# Nanobody substitutions against a MoaD/ThiS family protein

An aspartate on a helix sits in the middle of this site on a MoaD/ThiS family protein from a Gemmatimonadaceae bacterium, between a small nonpolar patch and a charged loop. All complexes described here are computer models, and the outcomes are predicted from them, not measured.

Target: MITIELPRSLIGPNDKGTIVLQENFRTVGDAIRALETHTPAAIDSVLDERGNLRQHVNVFLNAENTRFLNGLDTPAPDGSRIFVIGAISGG

Starting nanobody: QVQLVESGGGLVQAGDSLRLSCAASGRTDSIKAMGWFRQAPGKERERVASIYSINGSTDYADSVKGRFTISRDNAKRTLYLQMNTLKPEDTAVYYCAAREGYRYPYWGQGTQVTVSS

Numbering is sequential along each chain and follows no antibody scheme. The aspartate, target D44, forms a salt bridge with binder R99 and hydrogen bonds with binder Y52 and Y104. In the loop, target E49 meets binder Y104 and the framework residues F37, R45 and W107. Each mutant is made from and compared with the template, the best design so far.

1. Y52V+N55Y, both in CDR2, scores below the template. Y52 lies against target P40, A41 and D44, while N55 only grazes P40. The mutant has no reliable pose. Valine cannot supply the hydrogen bond to D44, a plausible cost, though the two substitutions are not separated.

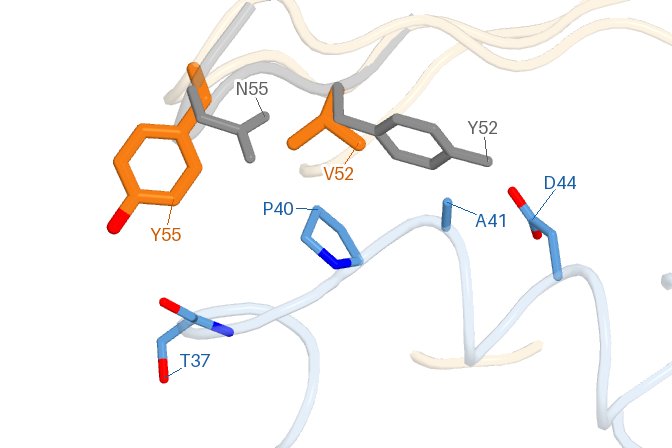
Y52V+N55Y laid onto the template pose, with old side chains gray, new ones orange, and target T37, P40, A41 and D44 blue. Dashes in these pictures mark polar contacts in a single prediction; the discussion ignores those that don't recur across predictions.

2. N55F also scores below the template. A glancing contact with target P40 becomes an equally faint one with T37. The ring seems to find little to cover at this edge of the site, but the contacts do not explain the drop.

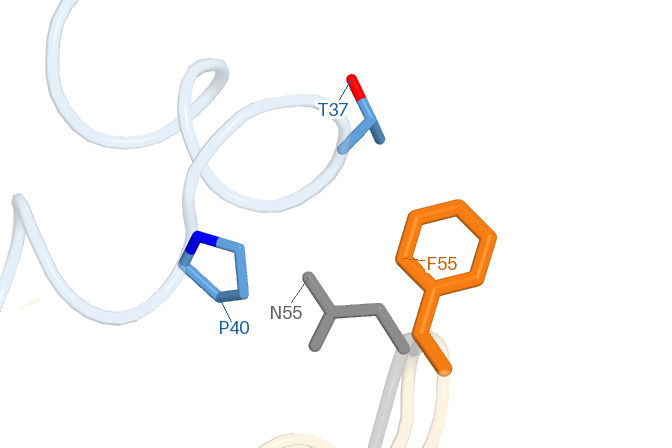
N55F beside target T37 and P40.

3. S50Y+Y104F scores far below the template. In CDR3, Y104 rests on target D44 and E49, hydrogen bonds to D44 and pairs its backbone with that of E49. S50, in CDR2, just reaches D44. The mutant cannot be placed confidently. Phenylalanine lacks the hydroxyl that can bond to a carboxylate, and tyrosine at 50 may crowd the same area.

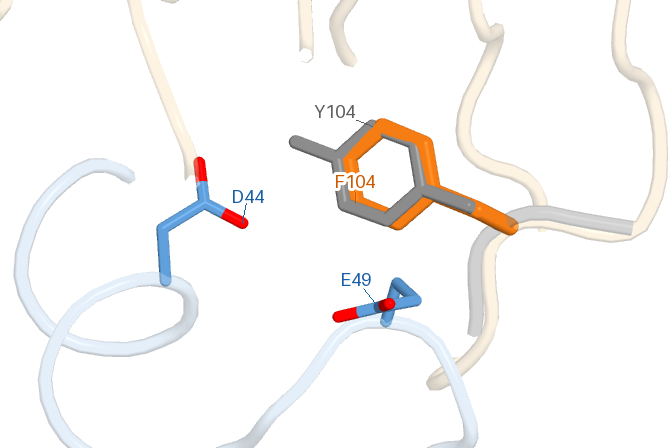
Y104F on the template pose, with target D44 and E49.

4. With S50G+Y104R, the design again scores far below the template, and its pose is uncertain. Arginine might seem suited to target D44 and E49, but its flexible chain is a poor copy of the ring that lies against them. Glycine may also loosen CDR2.

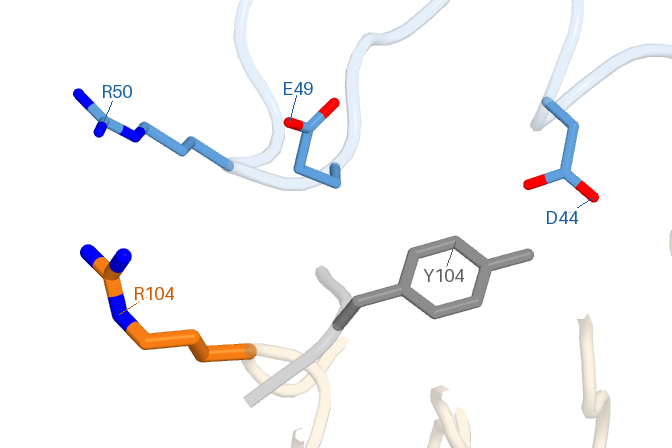
Y104R overlaid on the template pose near target D44, E49 and R50.

5. S50W+I54F scores below the template. These CDR2 substitutions enlarge a serine that skims target D44 and an isoleucine that sits on P40. Crowding against the helix is possible, but there is no dependable model of the mutant to show it.

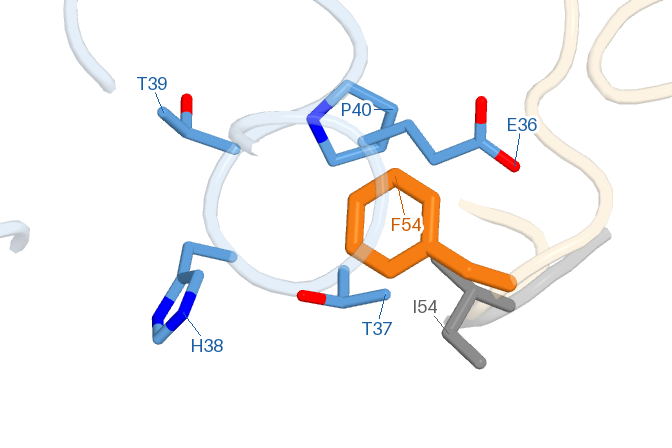
I54F on the template pose, beside target E36 through P40.

6. I54Q+R103V scores above the template and replaces it. Q54 keeps the contact with target P40, V103 keeps the one with R50, and binder Y102 gains packing against I43. Valine takes a positive charge away from the positive R50, which may relieve repulsion, although neither substitution is tested alone.

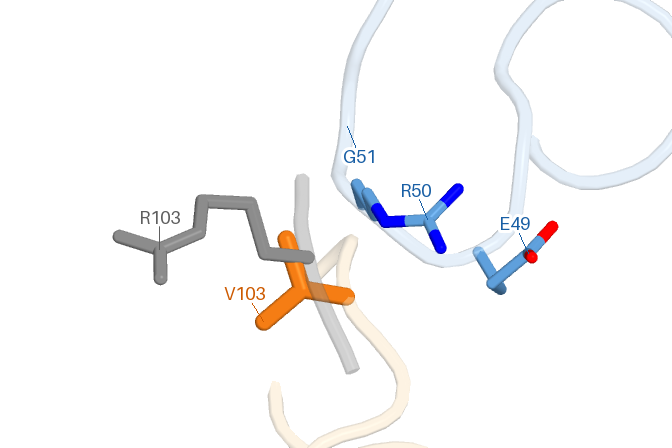
R103V beside target E49, R50 and G51.

7. Y102D+Y104F scores far below the new template. Y102 spans target R33, I43, L47 and G51, a partly nonpolar surface that a short, charged aspartate would probably cover poorly. Y104F again removes the hydroxyl serving target D44. No trustworthy pose emerges, and either change could be responsible.

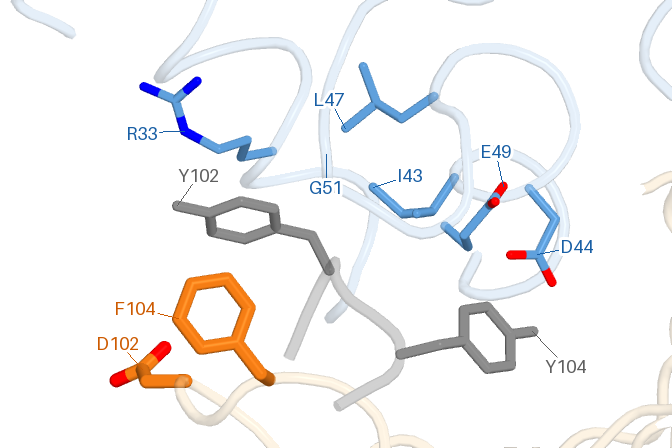
Y102D+Y104F on the template pose, with target R33, I43, D44, L47, E49 and G51.

8. The CDR3 pair R99Y+V103P scores far below the template. Besides its salt bridge to target D44, R99 bonds to the backbone of P40 and leans on I43. Tyrosine cannot replace its charge, while proline, in place of the valine against target R50, may distort the backbone next to binder Y104. The mutant's placement is unresolved.

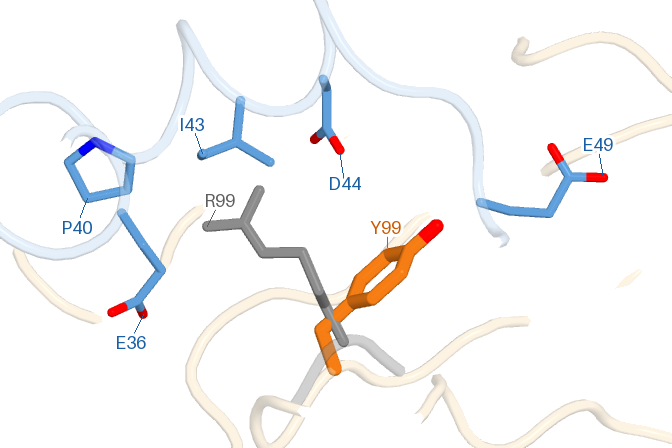
R99Y laid onto the template pose among target E36, P40, I43, D44 and E49.

9. R99V+Y104N likewise scores far below the template, without a credible pose. Both positions normally engage target D44. Valine cannot form a salt bridge, and asparagine, though polar, has neither the reach nor the flat surface of tyrosine, so the aspartate probably loses both partners.

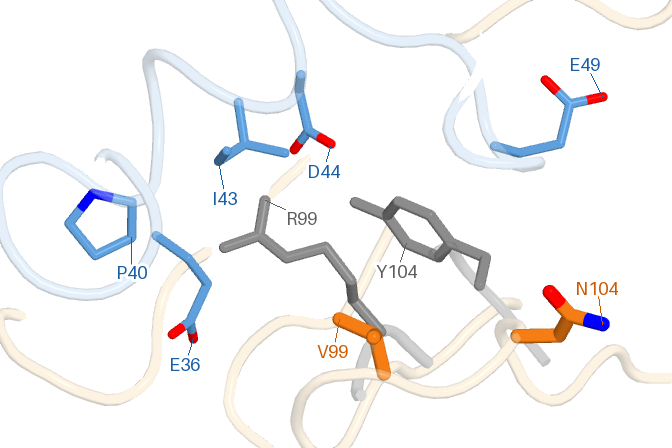
R99V+Y104N on the template pose, with target E36, P40, I43, D44 and E49.

10. Y104V alone scores far below the template, showing that this side chain matters in its own right. The mutant has no settled pose. Valine could in principle keep the backbone bond to target E49, so the likelier losses are the ring's packing and the hydrogen bond to D44.

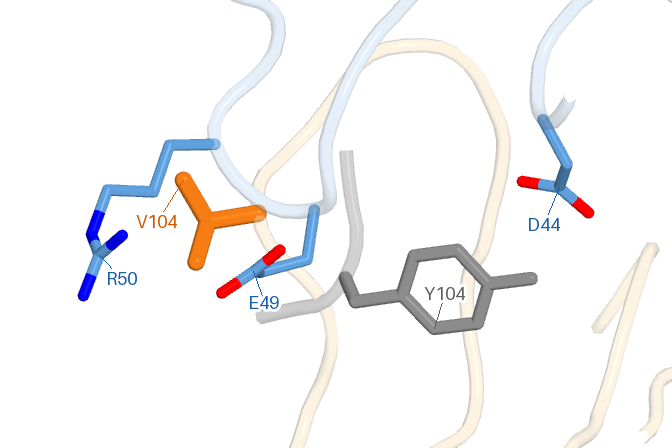
Y104V overlaid on the template pose near target D44, E49 and R50.

11. K32Y+V103E scores far below the template. K32, in CDR1, lightly touches target E36, and V103 lies against R50. Glutamate might pair with R50, but the mutant yields no reliable complex. Both substitutions make the binder more negative opposite a largely acidic site, which may contribute.

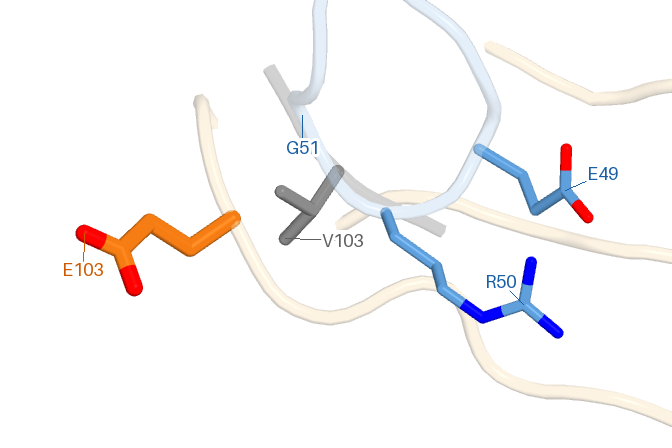
V103E on the template pose, beside target E49, R50 and G51.

12. Y52L+Y104W scores below the template. L52 still covers target P40 and A41 but loses its packing and hydrogen bond with D44. W104 keeps the hydrogen bonds to D44 and the E49 backbone, while packing only against E49. Binder R99 shifts its packing from target I43 to D44, and binder R47 approaches the like-charged target R54. Tryptophan's ring NH appears to stand in for the tyrosine hydroxyl, but the cost cannot be assigned to either position.

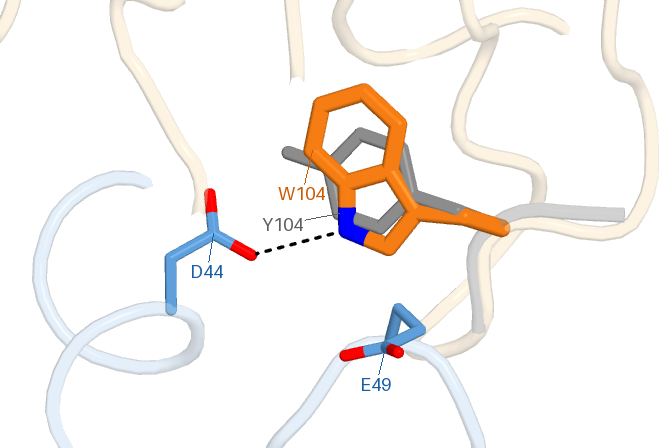
Y104W with target D44 and E49.

13. G101D, in CDR3, scores above the template and is carried forward. Like the glycine, D101 hardly meets target E36, and the differences lie elsewhere. Binder K32 now rests on E36, and binder Q54 bonds to the backbone of target T37. Meanwhile, binder Y102 leaves target I43 and binder R47 nears target R54. The benefit may be indirect, perhaps from a less flexible loop that seats the nanobody differently.

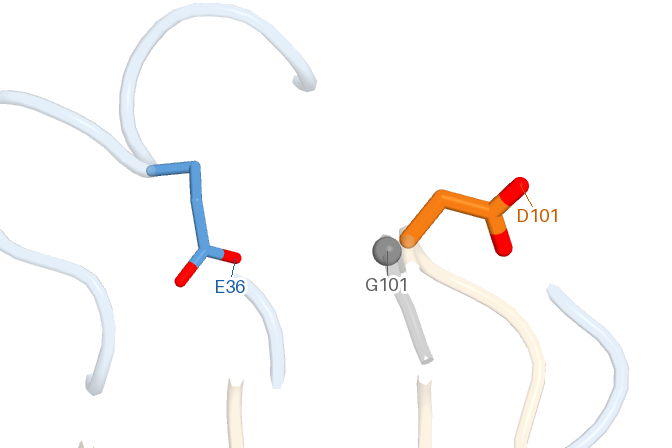
G101D beside target E36.

14. Q54Y+Y104K scores far below this template and cannot be positioned with confidence. It removes the glutamine that touches and bonds to target T37, along with the ring on D44 and E49. Lysine complements those acids in charge but presumably not in shape, and the share due to Q54Y is unknown.

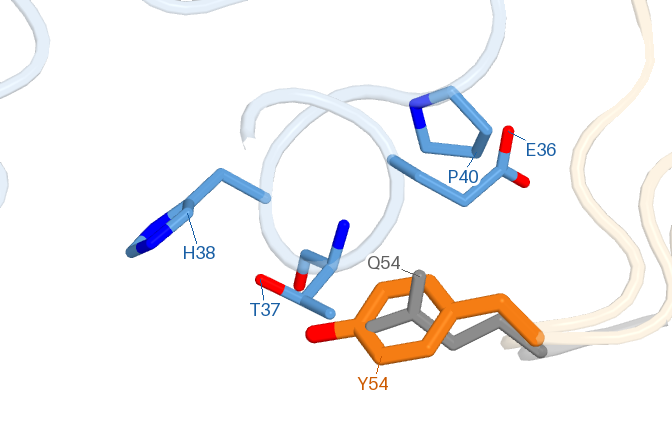
Q54Y on the template pose, with target E36, T37, H38 and P40.

15. Q54I+Y102V scores above the template and takes its place. The restored I54 gives up the hydrogen bond to target T37 and lies against both T37 and P40. V102 keeps target R33 and L47, loses G51 and picks up I43, which binder R99 releases. Binder D101 now forms a salt bridge with target R33. The smaller valine may fit the nonpolar patch while letting those charges meet, though its effect is not separated from that of Q54I.

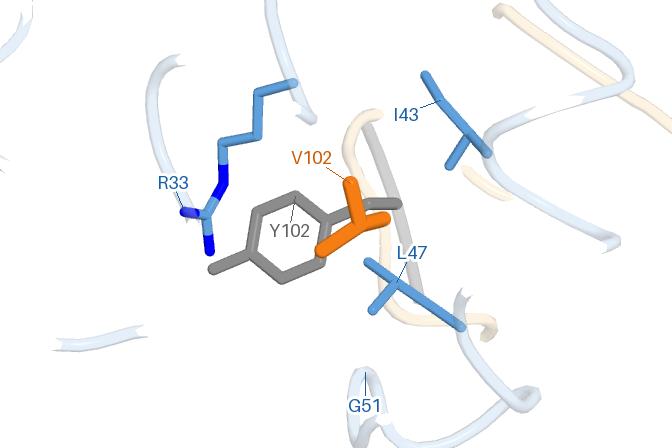
Y102V among target R33, I43, L47 and G51.

16. On its own, Y104R scores far below the updated template, with no convincing pose. With no accompanying change at position 50, the loss belongs to this substitution. Positive charge near target D44 and E49 apparently cannot make up for the tyrosine's packing and well-placed hydrogen bond.

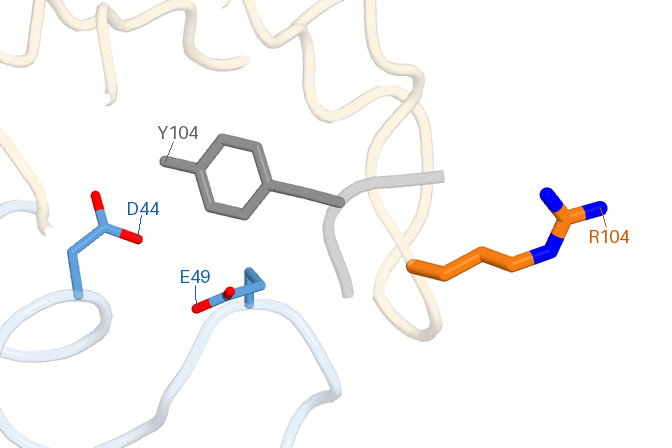
Y104R laid onto the template pose at target D44 and E49.

17. K32Y+V102Y scores far below the template, and its pose is in doubt. K32 lies on target E36, and V102 on R33, I43 and L47. Earlier templates tolerate Y102, so suspicion falls on K32Y, which removes a positive charge beside E36 as in mutant 11. It is never tested alone, however, and Y102 may fit less well in this background.

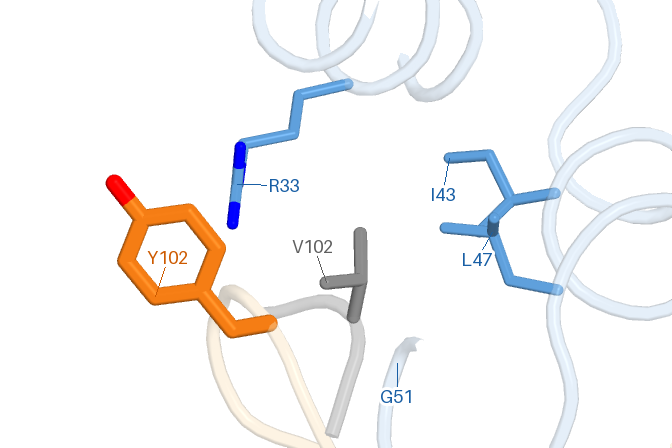
V102Y on the template pose, with target R33, I43, L47 and G51.

18. Y104V, repeated on the current template, scores far below it and again gives no reliable pose. The substitutions gained since mutant 10 do not seem to lessen the need for the tyrosine's contacts with target D44 and E49.

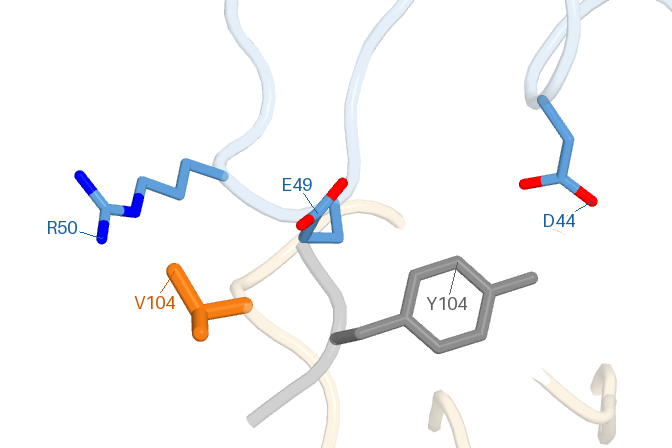
Y104V on the template pose, beside target D44, E49 and R50.

The best design is mutant 15, which differs from the start by G101D+Y102V+R103V, position 54 having returned to isoleucine. It scores far above the starting nanobody, and its interface is predicted with moderate confidence.

Final nanobody: QVQLVESGGGLVQAGDSLRLSCAASGRTDSIKAMGWFRQAPGKERERVASIYSINGSTDYADSVKGRFTISRDNAKRTLYLQMNTLKPEDTAVYYCAAREDVVYPYWGQGTQVTVSS

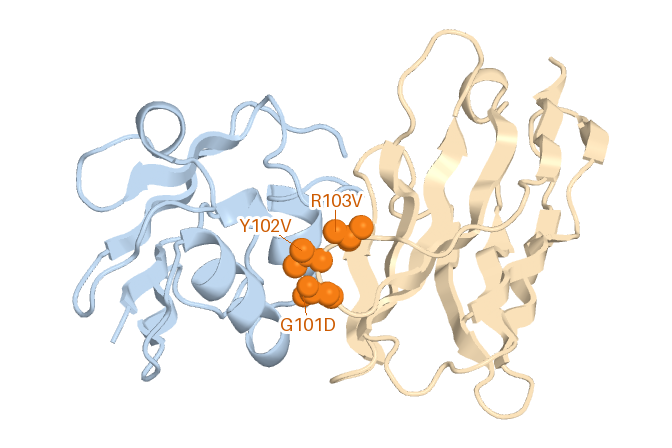
The final complex, with the target pale blue, the binder pale orange and side chains that differ from the start as orange spheres.

The predictions favor a binder that surrounds target D44 with hydrogen bond donors: tyrosines at 52 and 104, and an arginine at 99 that also pairs with target E36 in the final model. The evidence is firmest for Y104, which also joins framework R45 and W107 in holding target E49. Around this core, the models favor branched nonpolar side chains, with binder I54 on target T37 and P40, V102 on R33, I43 and L47, and V103 on R50. Complementary charges complete the surface, with binder K32 by target E36 and binder D101 by target R33.

The predictions argue most clearly against valine or arginine at 104, and also against phenylalanine at 55. On the weaker evidence of paired substitutions, they disfavor other replacements of Y104, removal of K32, Y52 or R99, bulky rings at 50, acids at 102 or 103, and proline at 103.